Researcher: The target is the KTSC domain-containing protein from Methylomonas: MQMQAVKSSTIEVVGYDKDSRKMRVAFKDRPVQEFCHVPEQLFSDFLKARSKNRFYKRHLQNLFPC

The starting nanobody, numbered sequentially along its chain, is: QVQLVESGGGLVQAGGSLRLSCAASGRTSSIGVYGWFRQAPGKEREFVAVVTVIGGYPDYAHSVKGRFTISRDNAKNTVYLQMNSLKPEDTAVYYCAVNVKLSDYSSERYWGQGTQVTVSS

Folding the sequences together gives this model.
Amino acid sequence: MQMQAVKSSTIEVVGYDKDSRKMRVAFKDRPVQEFCHVPEQLFSDFLKARSKNRFYKRHLQNLFPC
Amino acid sequence: QVQLVESGGGLVQAGGSLRLSCAASGRTSSIGVYGWFRQAPGKEREFVAVVTVIGGYPDYAHSVKGRFTISRDNAKNTVYLQMNSLKPEDTAVYYCAVNVKLSDYSSERYWGQGTQVTVSS
Repeated sequence: MQMQAVKSSTIEVVGYDKDSRKMRVAFKDRPVQEFCHVPEQLFSDFLKARSKNRFYKRHLQNLFPC
Repeated sequence: QVQLVESGGGLVQAGGSLRLSCAASGRTSSIGVYGWFRQAPGKEREFVAVVTVIGGYPDYAHSVKGRFTISRDNAKNTVYLQMNSLKPEDTAVYYCAVNVKLSDYSSERYWGQGTQVTVSS
């Protein structure tokens, strides 16, 4: 899974794998979290979001457990 | 607690269509994601489709993409699976699932009892 840096006060790097539909979020001060069955367009919109932390809390946080 | 009831399964010939429904009841305001999974005899349960409550983002297993369509009606707490161009290999028990956010750091998944889909040649 390729990880890429993002501009955020709380999130350092993120990654997504189209084939497995897994997403990973590395926070600056917390362990990496993994999300399962994440729609590809949701990840695309996350990358476009003005506030990645707000998007994370609204669309991802605790919604895609493995 | 969330209870899920699937319906719409049955016997259909190859090339036919079925529409599955799953009605959620109980503590439904915290549902964030609906999913469909299936399990054929002697196989592990596999992912079929997912759709989000907020934004309506869908995704599909490669084996069903283009033939199956997931949708949801948030007012009715109901998710649907439109299954077209059915093949014998689609024969399985289909399970509805929901992901519920319990807190900022915990969640829970609930499952229905399943509905049988049988596709004959």

Modeller: All structures and outcomes here are a model's predictions, plausible but not confirmed by measurement.

Researcher: What does P58I, in the binder's CDR2, do?

Modeller: It is expected to enhance affinity, so it enters the working design. Proline and isoleucine both only graze target P39, so the local contacts don't explain the gain. Farther away, binder R109 picks up a hydrogen bond to the backbone of target P65.

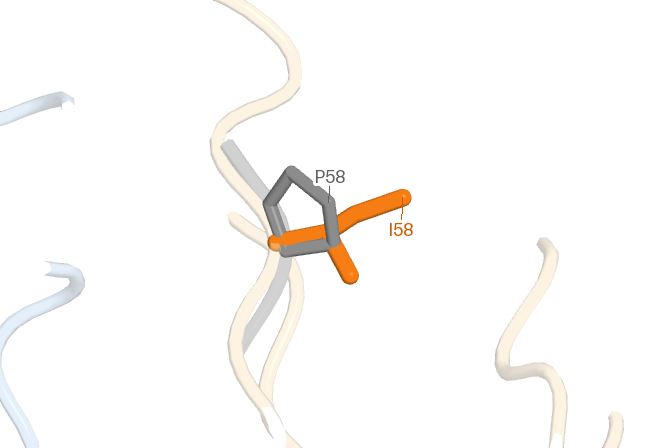
P58I, with the old side chain gray and the new one orange; target residues, blue in close-ups, are too distant to appear here. Here and below, any dashes link polar atoms that lie close in one sampled model; a bond that most other predictions lack is treated as absent in the text.

Researcher: And D59N, next door?

Modeller: Predicted binding is stronger, and the edit is kept. The aspartate forms a salt bridge with target R21 and a hydrogen bond to the backbone of target E40. Asparagine instead hydrogen-bonds to the target's R21 and H37 backbone, and also touches its V38. Binder H62 gains a bond to the backbone of target D19, while binder F47, V50 and N99 give up some contact. An amide can donate hydrogen bonds as well as accept them, which may suit this loop.

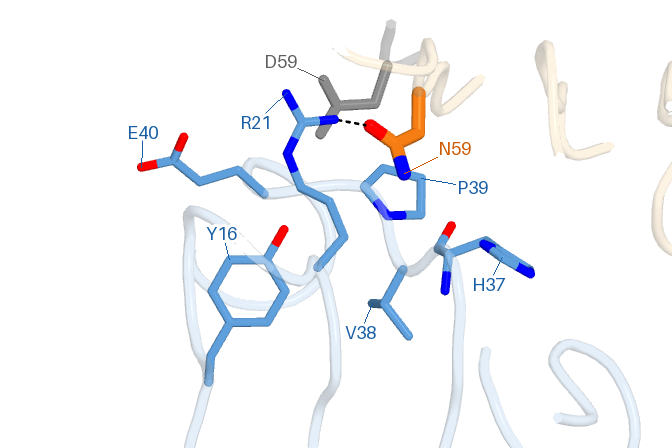
D59N beside target R21, H37, V38, P39 and E40.

Researcher: What about G32R+N59D+N99D+S107A, spanning all three CDRs?

Modeller: That is a better predicted binder and becomes the working design. In CDR1, R32 rests against target L63, which glycine hardly reaches. Binder D59 recovers its salt bridge. In CDR3, D99 hydrogen-bonds to the backbone of target F64, whereas asparagine lies against target L63 and P65. Binder A107 still touches target N62 but lacks serine's hydrogen bond, and binder D104 loses its backbone bonds to target Q61 and N62. Since the edits arrive together, this step can't credit any one of them.

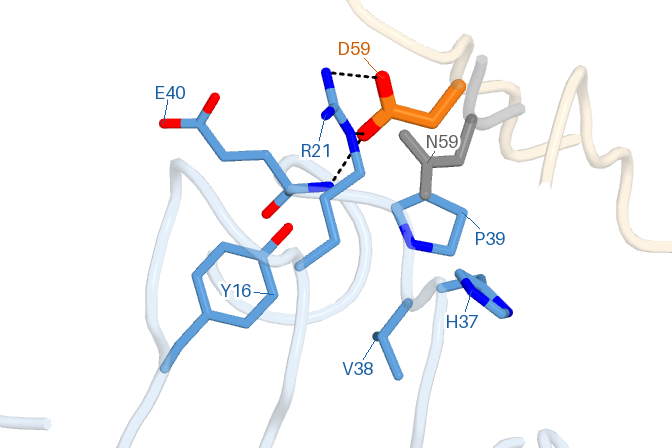
N59D with target R21, H37, P39 and E40.

Researcher: How does D99W fare in CDR3?

Modeller: Predicted binding is far weaker, so D99 stays. Tryptophan leans on target P65 but forfeits the bond to the backbone of target F64. Binder F37 and R109 also lose touch with target H37 and P65, respectively, and binder D59 loses its backbone partner, target E40. The bulky ring probably unsettles the fit well beyond its own site.

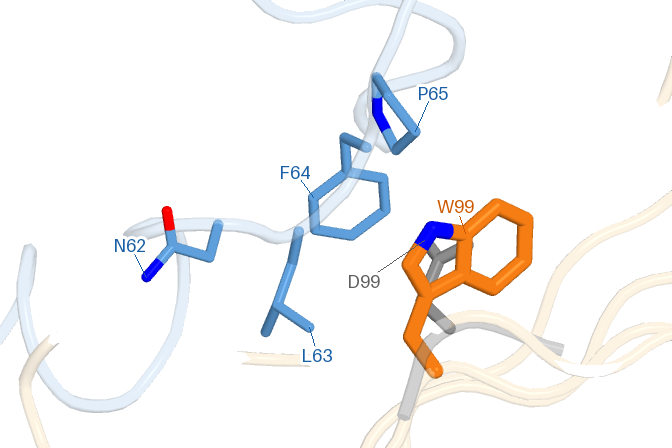
D99W near target N62, L63, F64 and P65.

Researcher: And a tryptophan in CDR2, with T52W?

Modeller: It is expected to reduce affinity sharply and is dropped. Threonine sits against target F64. Tryptophan keeps that contact, reaches target P39 and L42, and hydrogen-bonds to the backbone of target H59. However, binder V50 and R109 shift from target P39 and P65 onto F64, and binder D59 again loses its bond to target E40. The ring seems to make its new contacts by displacing the surrounding interface.

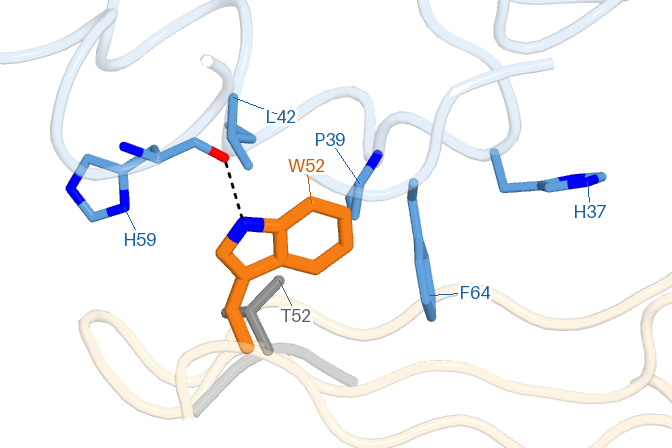
T52W among target P39, L42, H59 and F64.

Researcher: What happens with D99N, restoring the starting residue?

Modeller: It makes a poorer predicted binder, so the working design keeps aspartate. Asparagine touches target L63 without bonding to the backbone of target F64, and binder V33 comes off L63. The two side chains are nearly the same size, which suggests that aspartate's charge or hydrogen-bonding pattern is what counts here.

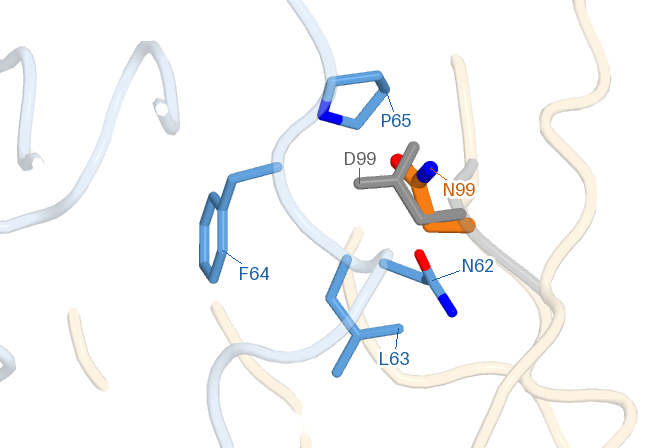
D99N alongside target L63, F64 and P65.

Researcher: What does R32I do in CDR1?

Modeller: Predicted binding becomes much weaker, and R32 is retained. Arginine lies against target L63, but with isoleucine the model cannot place the binder reliably. A hydrophobic residue might seem a natural partner for leucine, yet arginine's reach or charge may matter more. Without a dependable structure, that remains a guess.

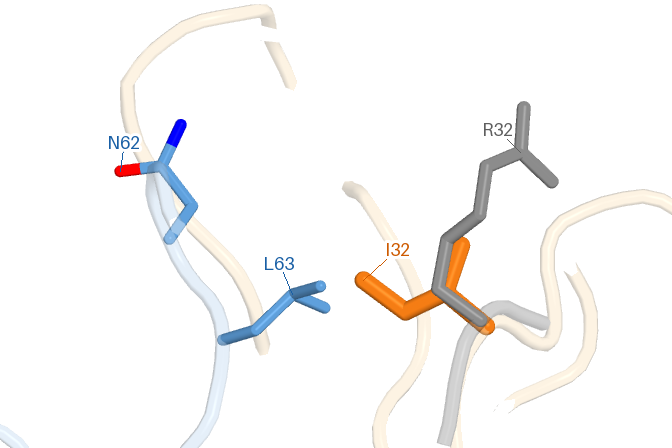
R32I with target N62 and L63.

Researcher: How about V33I+Y57S+D99L+K101Y, across the three CDRs?

Modeller: This is a far poorer predicted binder, and none of the edits is kept. No trustworthy binding arrangement emerges. In the working design, V33 touches target L63 and F64, while Y57 covers target P39, Q41 and L42 and hydrogen-bonds to target D45. Binder D99 and K101 bond to the target backbone at F64 and K57. The step removes an aromatic ring and both charged groups at once, so the loss can't be assigned to a single edit.

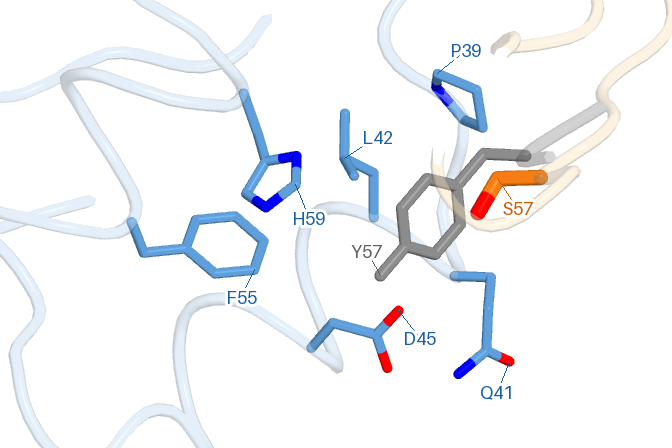
Y57S with target P39, Q41, L42 and D45.

Researcher: What comes of A107Y in CDR3?

Modeller: It is expected to reduce affinity greatly, so alanine stays. Tyrosine keeps the contact with target N62 and adds target P65, and binder D104 regains its backbone bonds to target Q61 and N62. Those apparent gains don't explain the result, though a large ring may be hard to accommodate here.

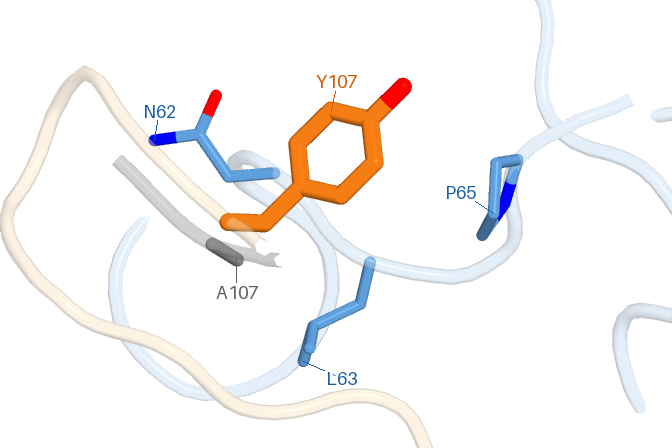
A107Y beside target N62, L63 and P65.

Researcher: Back in CDR2, what about D59S?

Modeller: Predicted binding is about the same, and the working design keeps D59. Serine still touches target P39 but has neither the salt bridge to target R21 nor the bond to the backbone of target E40. Together with the earlier asparagine result, this suggests the salt bridge is dispensable, perhaps because pairing the charges barely repays the cost of stripping away their water.

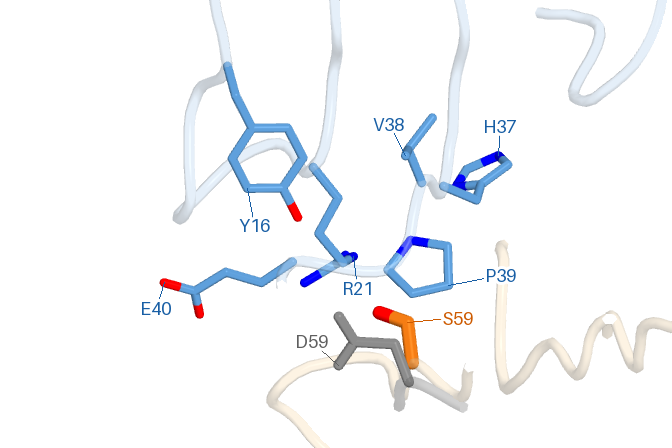
D59S near target R21, P39 and E40.

Researcher: And Y57W in the same loop?

Modeller: Expected affinity hardly changes, so tyrosine remains. Tryptophan preserves the contacts with target P39, Q41 and L42 and the hydrogen bond to target D45, and extends to target F55 and H59. Binder F47 gains contact with target R21, while binder I54 loses target R58. Either residue seems able to offer this largely helical patch a flat ring and a hydrogen-bond donor.

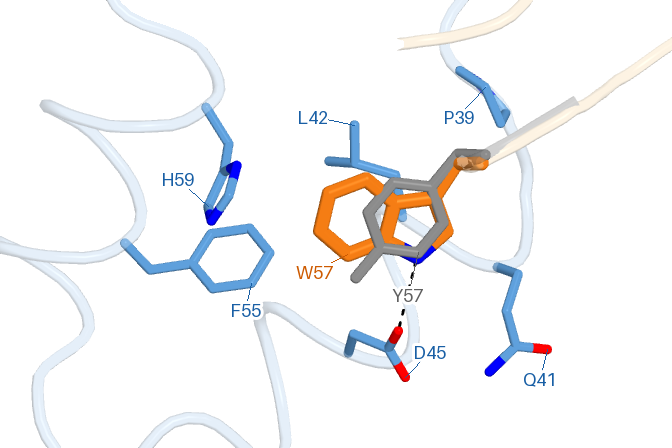
Y57W among target P39, Q41, L42, D45, F55 and H59.

Researcher: How does R109K, in CDR3, turn out?

Modeller: The lysine version is a poorer predicted binder and is set aside. Both side chains rest on target P65. With lysine, binder F47 also reaches target R21 and binder D104 bonds to target Q61 and N62, so the contacts leave the decline unexplained. As the charge is unchanged, arginine's longer, flat-ended shape may be what matters.

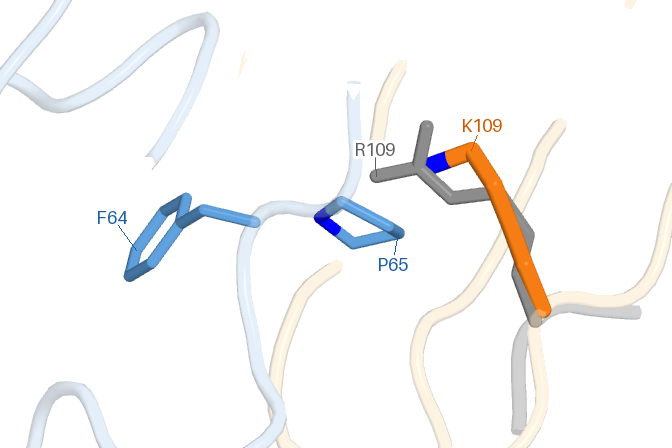
R109K beside target F64 and P65.

Researcher: What is the effect of I54K in CDR2?

Modeller: There is little change in predicted binding, and I54 stays. Isoleucine lies against target R58 and H59. Lysine keeps only R58, bringing two positive charges close together. Its flexible tip may stay wet enough to soften the repulsion.

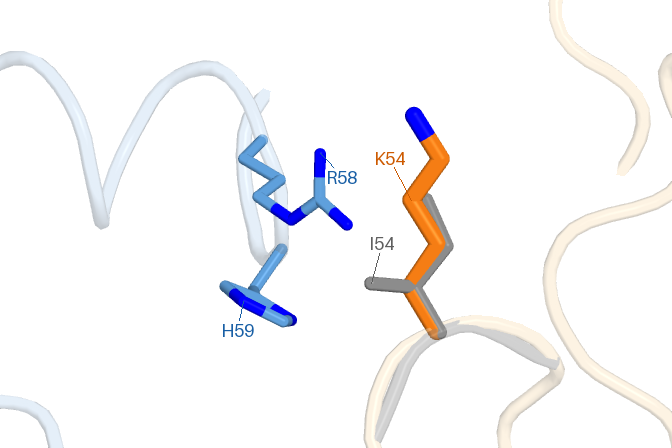
I54K with target R58 and H59.

Researcher: What about V33A+D99E+V100S+K101R, in CDR1 and CDR3?

Modeller: Together they are expected to reduce affinity substantially, so the working design stands. Binder A33 only skims target L63, where valine meets both L63 and F64. Binder E99 touches target L63 and P65 but misses the bond to the F64 backbone, and binder R101 loses lysine's bond to the backbone of target K57. Binder position 100 has no lasting contact either way, while binder V50 and D59 lose their links to target P39 and E40, respectively. Several of these losses could contribute.

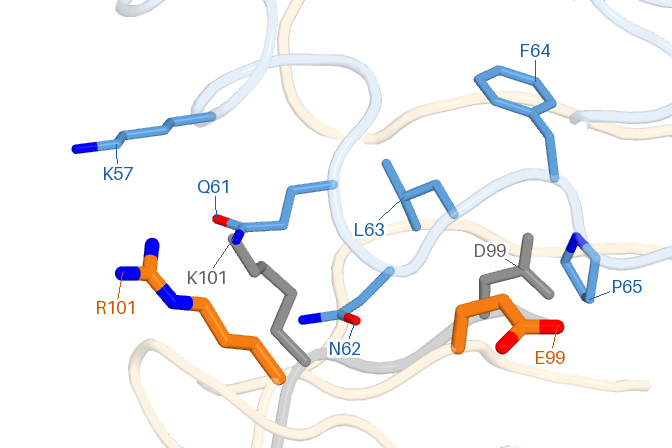
D99E+K101R near target K57, Q61, L63, F64 and P65.

Researcher: And Y57D+I58D+S106R+R109E, in CDR2 and CDR3?

Modeller: Predicted binding is far weaker, and these edits are discarded. The binder docks differently. Its D57 forms a salt bridge with target R21 in place of tyrosine's broad contact, and its D58 just brushes R21. Binder E109 meets target N62 and L63 instead of P65, and binder R106 finds no steady partner. An acid at binder position 57 could be repelled by target D45 in the old arrangement, but this step doesn't isolate that effect.

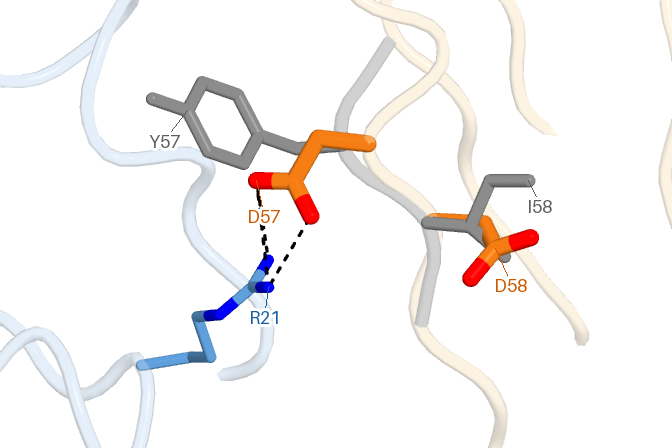
Y57D+I58D with target R21, the old binder overlaid on the new pose.

Researcher: What does Y105Q do in CDR3?

Modeller: It leaves predicted affinity essentially unchanged and isn't adopted. Tyrosine and glutamine both make only glancing contact with target N62, so this side chain probably contributes little to the interface.

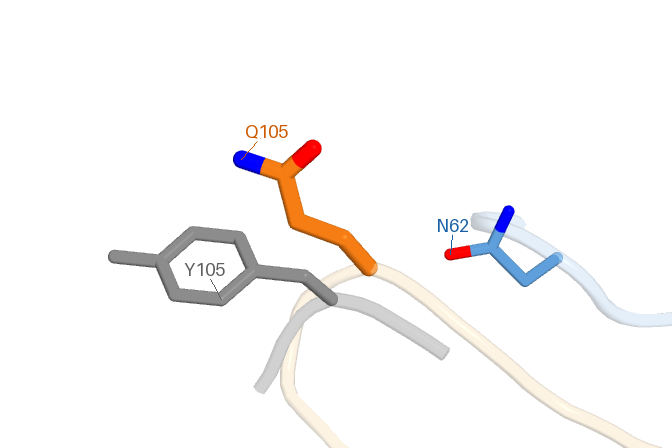
Y105Q beside target N62.

Researcher: Which design is best overall?

Modeller: The working design carrying G32R+P58I+N99D+S107A, with position 59 back at its original aspartate. It is a far better predicted binder than the start, and its interface is modelled with confidence.

Its sequence is: QVQLVESGGGLVQAGGSLRLSCAASGRTSSIRVYGWFRQAPGKEREFVAVVTVIGGYIDYAHSVKGRFTISRDNAKNTVYLQMNSLKPEDTAVYYCAVDVKLSDYSAERYWGQGTQVTVSS

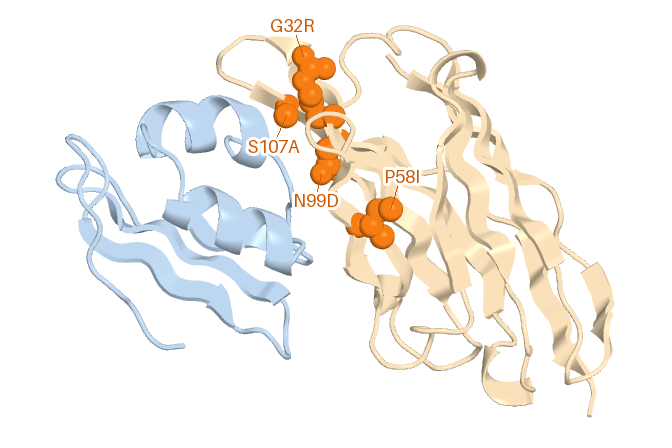
The final complex, with the target pale blue, the binder pale orange and side chains that differ from the start as orange spheres.

Researcher: What does this target want from a binder?

Modeller: The predictions favor a close fit along the target loop from N62 to P65. On the binder, that means aspartate at 99 to bond with the backbone of target F64, arginines at 32 and 109 against target L63 and P65, and a small residue such as alanine at 107. Binder V33 and T52 cover target F64, and binder K101 bonds to the backbone of target K57, although V33 and K101 are never edited alone.

In CDR2, the predictions favor isoleucine over proline at 58, and an aromatic hydrogen-bond donor at 57, tyrosine or tryptophan, facing target L42 and D45. Binder positions 54, 59 and 105 tolerate the replacements tried. The model argues against bulky rings at 52, 99 and 107, and even against the conservative swaps D99N and R109K. On this target, added contacts alone are a poor guide to stronger predicted binding.